The binder covers a patch of the target formed by the end of one helix, the loop that follows it and the start of the next helix, bordered by the N-terminus and a nearby strand. The patch offers aromatic side chains, exposed backbone and several charged groups. It belongs to a MSMEG_0570 family nitrogen starvation response protein from Synechococcales, and the binder is a helical miniprotein of 69 residues.

Target sequence: MPEVLLELHWPDGEASRFYSPSTIVYEFLKPGQTLTIAELEQRGLAALSEASERVRARYGFACTRTDEEASKLQQRLARYGRTDTVEVREFSHTHHPSSG

Starting binder sequence: MSVKEIIRDFIYRNKKKFPNISKELEHLLEKLPGDEEELLEGLRFMKRSNPEYADKIKELLEIIEEEMS

In silico complex, binder last:
């Protein structure tokens, strides 16, 4: 089950990492997308909930990291106005060293 | 001792003091009843996806590695 690591670029110019244990996150958050804070709250929490359900379906265990991600997301969202915007970017390990 | 048996023994030894991770390891075994490589992948994924359990899962993975060497 491929994990996903996204970068969120916040209105104050800071960046943070957003972890999902499942590629289902792409159905909610797309790299290159710009969202309002209100939209990110709705889509981000839904993405983590669905990703956690996919972990349980595949492996049987609960994913506690999605709970932590949801809590961190909610805490950060509270810092901004509901119509402020966040840019979604993908952090990818597809940049394999070609010199190797 | 098989990977599955090592995990069951680990659950038994840790169930009283660490009931939450023990319950989740039981769920893993129930869901992945077959391939030992799949169980190992599941444990490594569990370690990455559950920071709260990471140290105990690392301990389990080390036991498995010693038994397989």

All structures here are computed, and each change in binding reflects how a prediction model rates that variant's interface, with nothing measured.

At the start, the binder's second helix lays E24, H27, L28 and K31 along target residues A57 to A62. From the third helix, binder F45 and M46 meet target F61, while binder R48 pairs with target E3. Binder S49 and N50 hydrogen-bond to the target stretch from A62 to R65. This design is the first lead, and each trial is made on the current lead and compared with it.

Trial 1 combines L28G, L32Y and S49M, and the variant is predicted to bind far more weakly. In the current lead, binder L28 rests against target Y59 and F61, binder L32 touches Y59, and the backbone of binder S49 bonds to that of target R65. The variant cannot be placed reliably on the target. Stripping the leucine from those rings is a plausible cause, but the three edits cannot be separated.

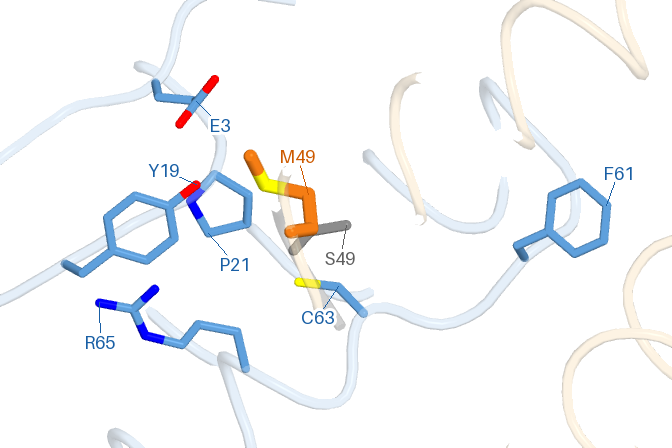
S49M is shown near target F61, C63 and R65, with the old side chain gray, the new one orange and target residues blue. Each close-up shows one of several predicted models, with close polar atoms joined by dashes; the discussion ignores those that don't recur across predictions.

In trial 2, F45I gives a binder predicted to bind more weakly. The phenylalanine spreads across target M1, E3, P21, V55, Y59 and F61, whereas isoleucine no longer reaches E3 or P21. A shorter, branched side chain probably covers too little of this broad, mostly nonpolar surface, and F45 stays.

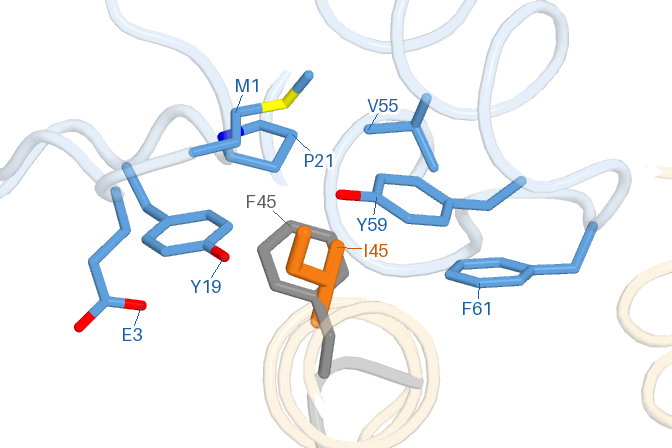
F45I is shown among target M1, E3, P21, V55, Y59 and F61.

Trial 3 makes S49V at the end of the third helix, and the design is predicted to bind more tightly. Serine offers only a backbone hydrogen bond to target R65. Valine keeps it, adds another to the backbone of target T64, and nestles against target F61 and C63. That small hydrophobic fit seems to outweigh the loss of binder R48's backbone bond to target R65. S49V becomes part of the current lead.

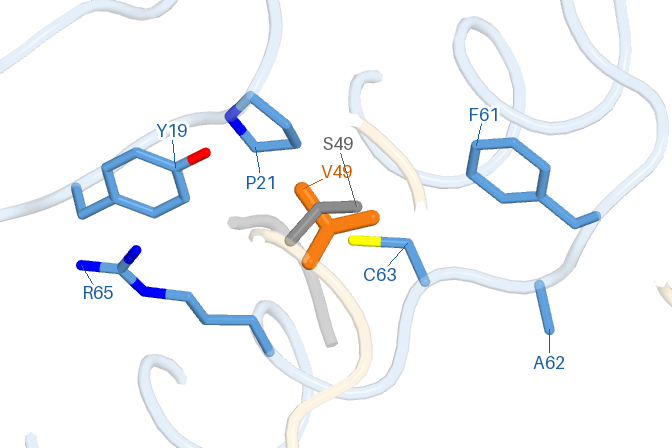
S49V is shown beside target P21, F61, C63 and R65.

With N50H, in the loop after the third helix, the binder of trial 4 is predicted to bind much more weakly. The asparagine hydrogen-bonds to the backbone of target A62 and T64 and to the T64 side chain. With histidine, no dependable bound arrangement emerges. The ring presumably cannot reproduce the compact amide's spacing of donor and acceptor.

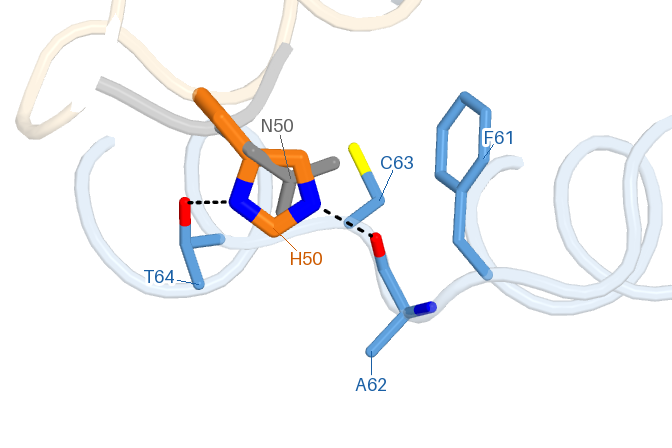
N50H is shown against target F61, A62, C63 and T64.

Trial 5 brings H27L, M46I and V49W together, and predicted binding is far weaker. Binder L27 still touches target G60, and binder I46 still touches target F61. The tryptophan leaves F61 and extends toward target E3, Y19, S20 and P21, while binder F45 also loses its contact with F61. The large ring may be disturbing the packing around it, though either of the other edits could share the blame. A residue can touch more of the target without improving the design.

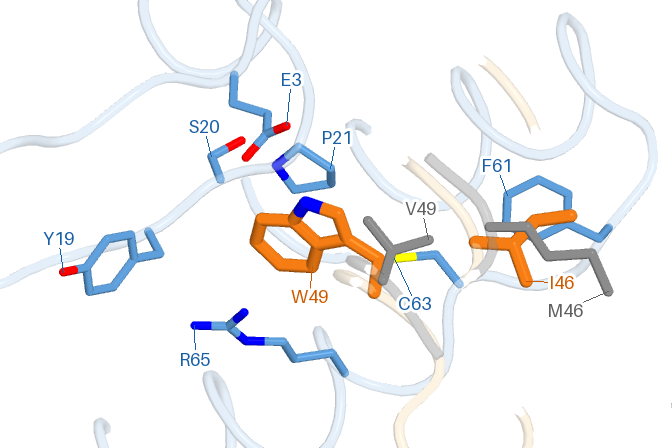
V49W and M46I are shown with target E3, Y19, S20, P21 and F61.

N50G, in trial 6, is predicted to bind much more weakly. Glycine only grazes target T64, and the asparagine's hydrogen bonds are gone. Binder E52 and Y53 pick up bonds to target T64 and A62 respectively, while binder K31 loses its bond to target A57. The substitute bonds apparently do not make up for the amide, and glycine may also loosen the loop.

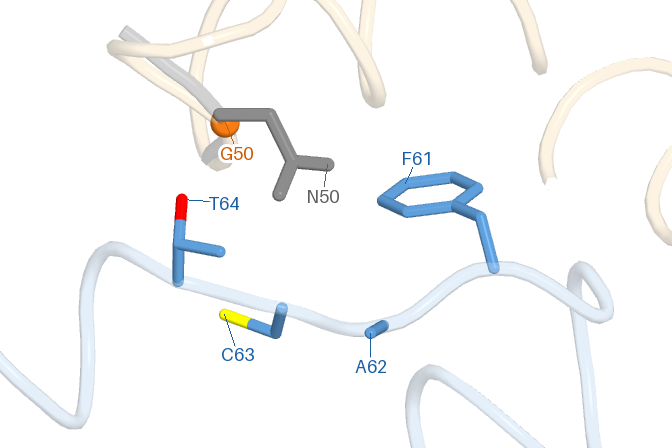
N50G is shown next to target A62, C63 and T64.

Trial 7 places E24V in the second helix, and the result is predicted to bind far more weakly. The glutamate lies against target F61 and hydrogen-bonds to the backbone of target A62. Valine is shorter and has no polar group for that bond, which is a likely cause, although the modelled complex is too uncertain to show its contacts.

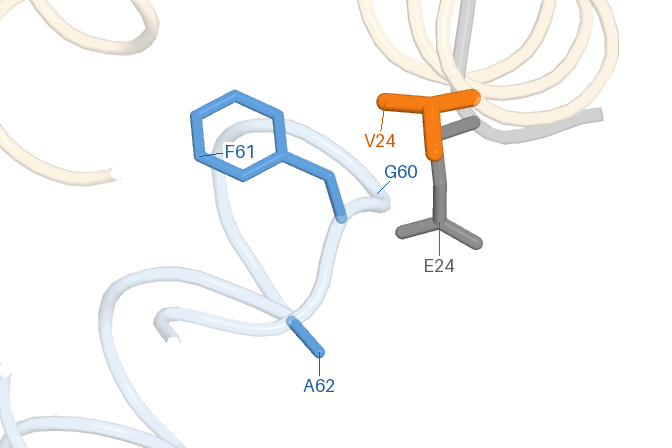
E24V is shown near target G60, F61 and A62.

L28R, K31M and M46F make up trial 8, whose binder is predicted to bind much more weakly. In the current lead, binder L28 and M46 contact target F61, and binder K31 bonds to the backbone of target A57. The variant has no trustworthy placement. A charge beside the aromatic rings, the missing lysine amine and extra bulk at position 46 could each contribute. The current lead still carries only S49V.

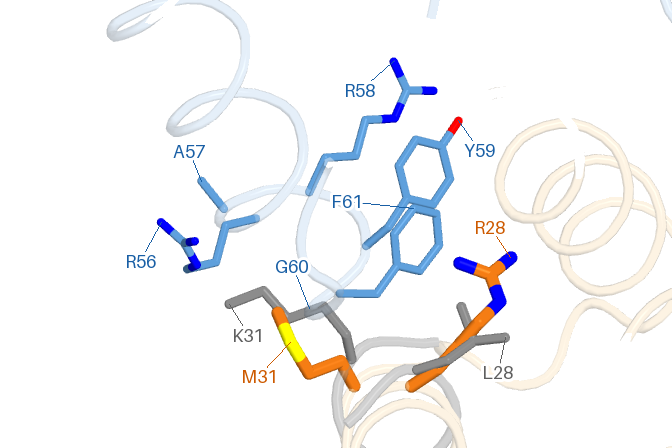
K31M and L28R are shown along target R56 to F61, with the variant laid onto the earlier design's pose.

Trial 9 introduces H27G in the second helix, and this design is predicted to bind more tightly. Histidine leans on target G60, whereas glycine only brushes Y59 and G60. Nearby, binder E24 gains a salt bridge to target R56. Removing the ring may let the helix settle a little differently, but the contacts do not establish the reason. H27G joins S49V in the current lead.

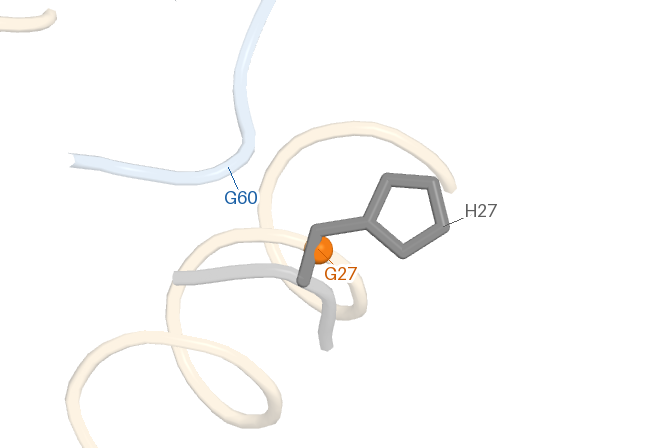
H27G is shown opposite target G60.

K31R, in trial 10, leaves predicted binding about the same. Both side chains hydrogen-bond to the backbone of target A57 and lie over Y59 and G60, and arginine also touches target R58. Either long, positive side chain seems suited to the end of this target helix, where backbone carbonyls are exposed. The current lead keeps K31.

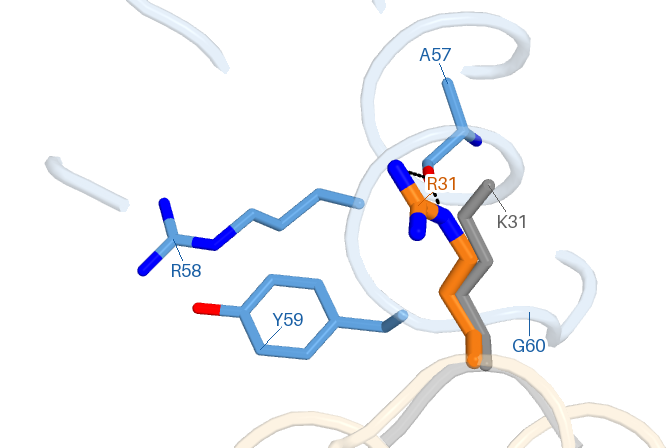
K31R is shown with target A57, R58, Y59 and G60.

Trial 11 changes the binder's C-terminal residue with S69N, and the variant is predicted to bind about as tightly as the current lead. Neither serine nor asparagine makes a lasting contact with the target, which fits the unchanged result. The edit is not kept.

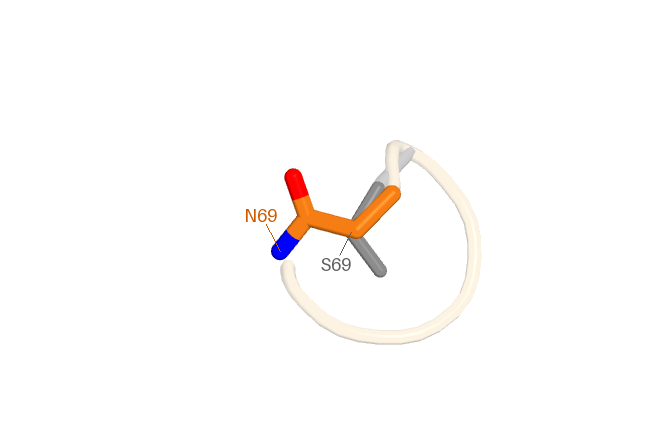
S69N is shown with the old binder laid onto the new pose and no target residue close enough to draw.

Trial 12 applies N50H to the design that now carries G27, and it is predicted to bind far more weakly. As in trial 4, replacing the asparagine that bonds to target A62 and T64 leaves the binder without a reliable position. Whatever G27 contributes does not cover this loss.

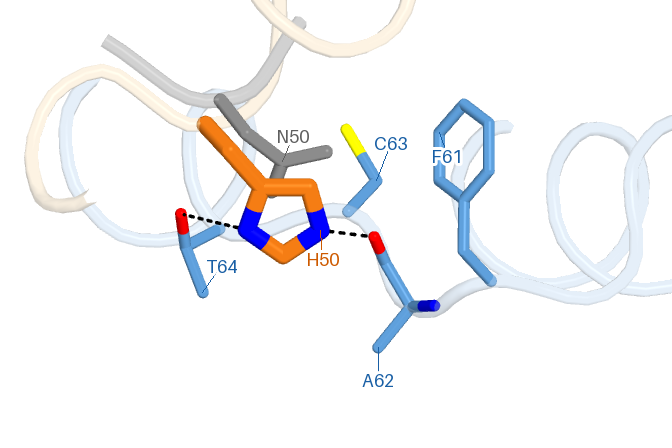
N50H is shown beside the target stretch from F61 to T64.

In trial 13, V49Y makes predicted binding much weaker. Tyrosine retains valine's backbone bonds and its contacts with target F61 and C63, and it also reaches target E3, P21 and V55. Meanwhile, binder F45 loses touch with target E3, V55 and F61. The two binder rings appear to compete for the same surface, which supports the suspicion about tryptophan in trial 5.

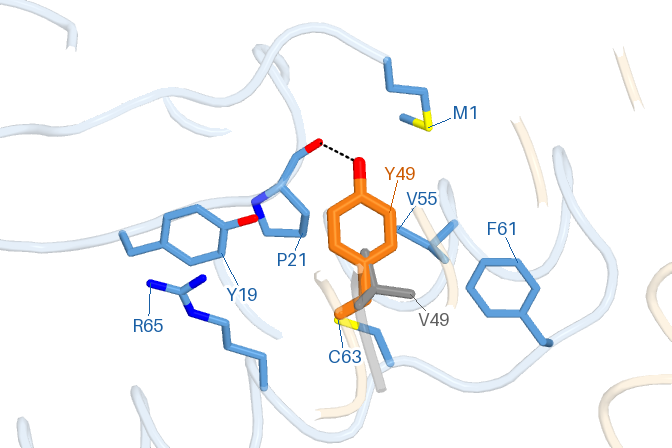
V49Y is shown among target P21, V55, F61 and C63.

Trial 14 reverses a charge with E24K, and the binder is predicted to bind more weakly. Lysine still touches target F61 and bonds to the backbone of target A62, but the salt bridge to target R56 disappears and binder F45 slips off F61. A positive charge near R56 is probably unfavorable. The surviving hydrogen bond may explain why lysine costs less than valine does in trial 7.

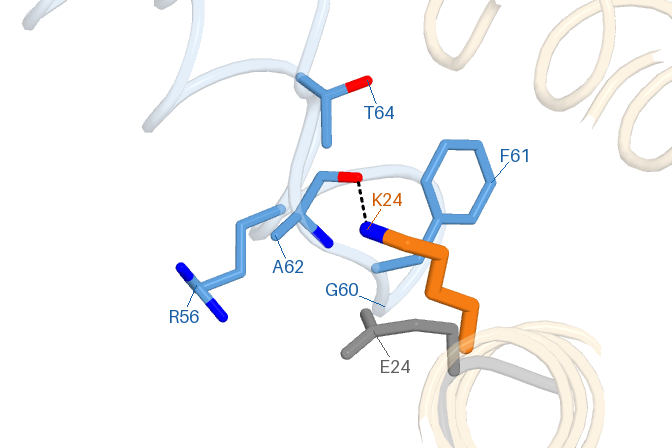
E24K is shown near target R56, F61 and A62.

V49N follows in trial 15 and is predicted to bind more weakly. Asparagine preserves the backbone bonds to target T64 and R65 and adds a hydrogen bond to target Y19, but it gives up valine's contact with target F61. Gains elsewhere, including a salt bridge from binder E38 to target R58, do not offset the change. Taken with serine and tyrosine, this suggests that position 49 needs to be both small and nonpolar.

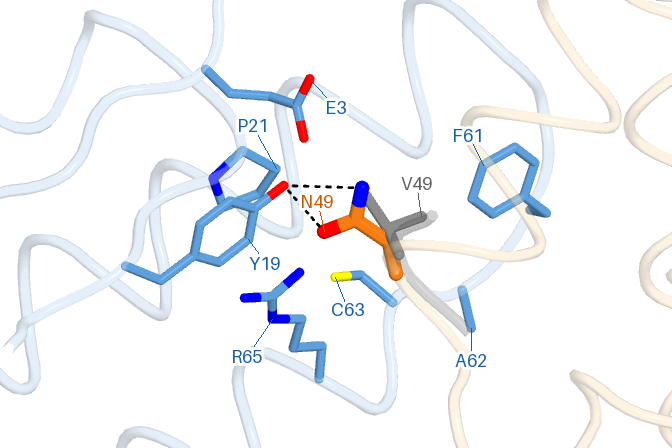
V49N is shown with target Y19, F61, C63 and R65.

Trial 16 tests L28W in the second helix, and the design is predicted to bind far more weakly. Leucine touches target F61 in the current lead. Tryptophan touches both Y59 and F61, while binder E24 loses its own contact with F61. Crowding is a reasonable guess, though such modest contact changes do not fully explain so large a drop.

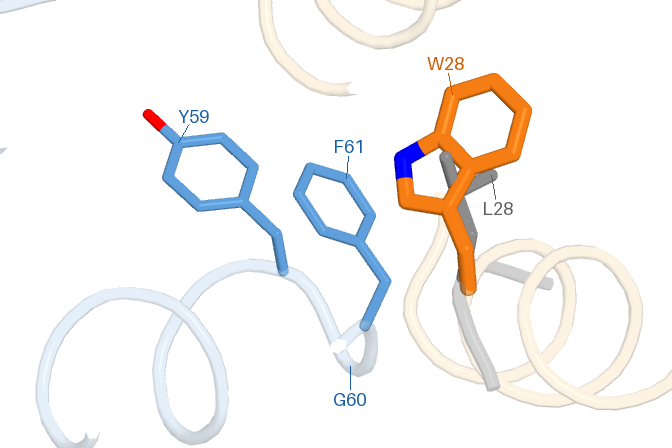
L28W is shown against target Y59, G60 and F61.

With G27K in trial 17, predicted binding is essentially unchanged. Lysine restores a fuller contact with target G60, and the salt bridge between binder E24 and target R56 is lost. That bridge is therefore unlikely to account for the gain in trial 9, and so is small size alone. Histidine may simply suit this spot less well than glycine or a flexible lysine. G27 stays in the current lead.

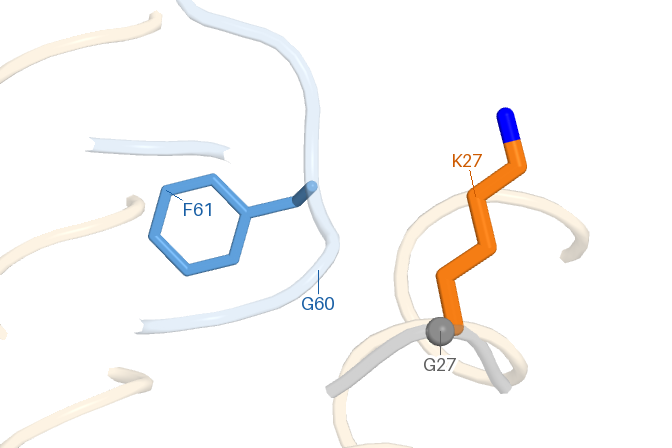
G27K is shown beside target G60 and F61.

Trial 18 combines F45M, R48S and Y53H, and the variant is predicted to bind more tightly. Methionine covers the same target residues as the phenylalanine it replaces: M1, E3, V55, Y59 and F61. Binder S48 trades arginine's salt bridge with target E3 for hydrogen bonds to target E3 and R65, including one from its own backbone to R65. Binder position 53, in the fourth helix, has no persistent contact before or after.

Elsewhere, binder E41 gains a bond to the backbone of target M1 and a salt bridge to target R58, binder L28 regains target Y59, and binder E24 loses its bridge to target R56. Slimmer side chains at 45 and 48 may let the third helix seat better, but no single edit can be credited. All three enter the current lead.

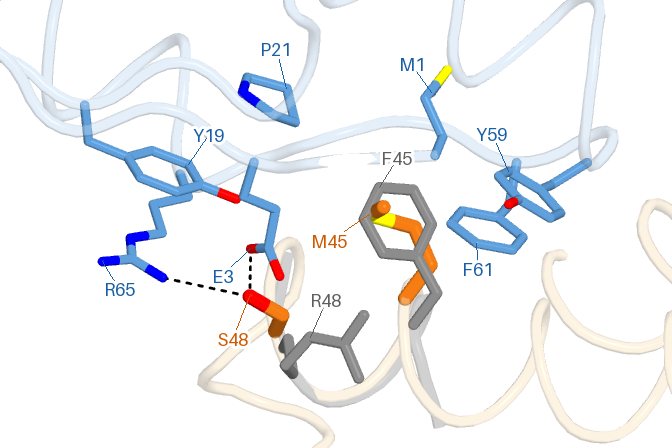
F45M and R48S are shown with target M1, E3, Y59, F61 and R65.

E24I, N50H and S69N come together in trial 19, and the binder is predicted to bind more weakly. Isoleucine keeps glutamate's contact with target F61 but cannot bond to the backbone of A62. Histidine bonds to target A62 but loses the asparagine's bonds to T64, and binder N69 has no stable contact. The missing hydrogen bonds are the likely cause, though their shares are unknown. The contacts do not explain why the drop is smaller than for N50H alone on earlier leads.

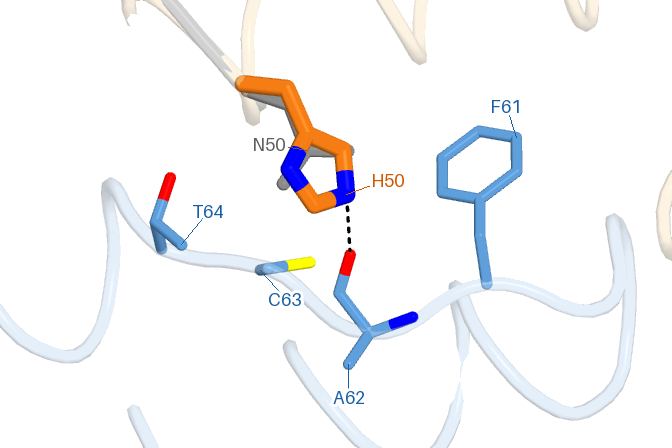
N50H is shown facing target F61, A62, C63 and T64.

The best design overall is that of trial 18, which carries H27G, F45M, R48S, S49V and Y53H. It is predicted to bind far more tightly than the starting binder, and its interface is modelled with confidence.

Final binder sequence: MSVKEIIRDFIYRNKKKFPNISKELEGLLEKLPGDEEELLEGLRMMKSVNPEHADKIKELLEIIEEEMS

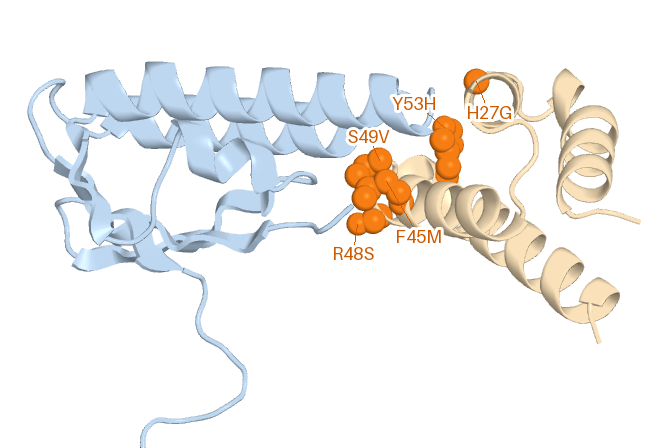
The whole final complex is shown with the target pale blue, the binder pale orange and the side chains that differ from the start as orange spheres.

The predictions favor a binder that surrounds target Y59 and F61 with closely fitted nonpolar side chains, here binder L28, L32, M45, M46 and V49. Position 49 gives the clearest lesson: valine does better than polar serine or asparagine, and far better than tyrosine. Position 45 appears to need reach, which phenylalanine and methionine supply better than isoleucine, and position 28 strongly prefers leucine to tryptophan.

Around that core, the predictions favor side chains that hydrogen-bond to the target's exposed backbone: binder N50 to target A62 and T64, binder E24 to target A62, and lysine or arginine at binder position 31 to target A57. Binder E41 and S48 add polar contacts in the best design, though neither is tested alone. Binder position 27 does better with glycine or lysine than with histidine, and the one change tried at 69 makes no clear difference. The edits to avoid are large rings at 28 or 49, polar side chains at 49, and replacements of E24 or N50 that give up their hydrogen bonds or reverse the glutamate's charge.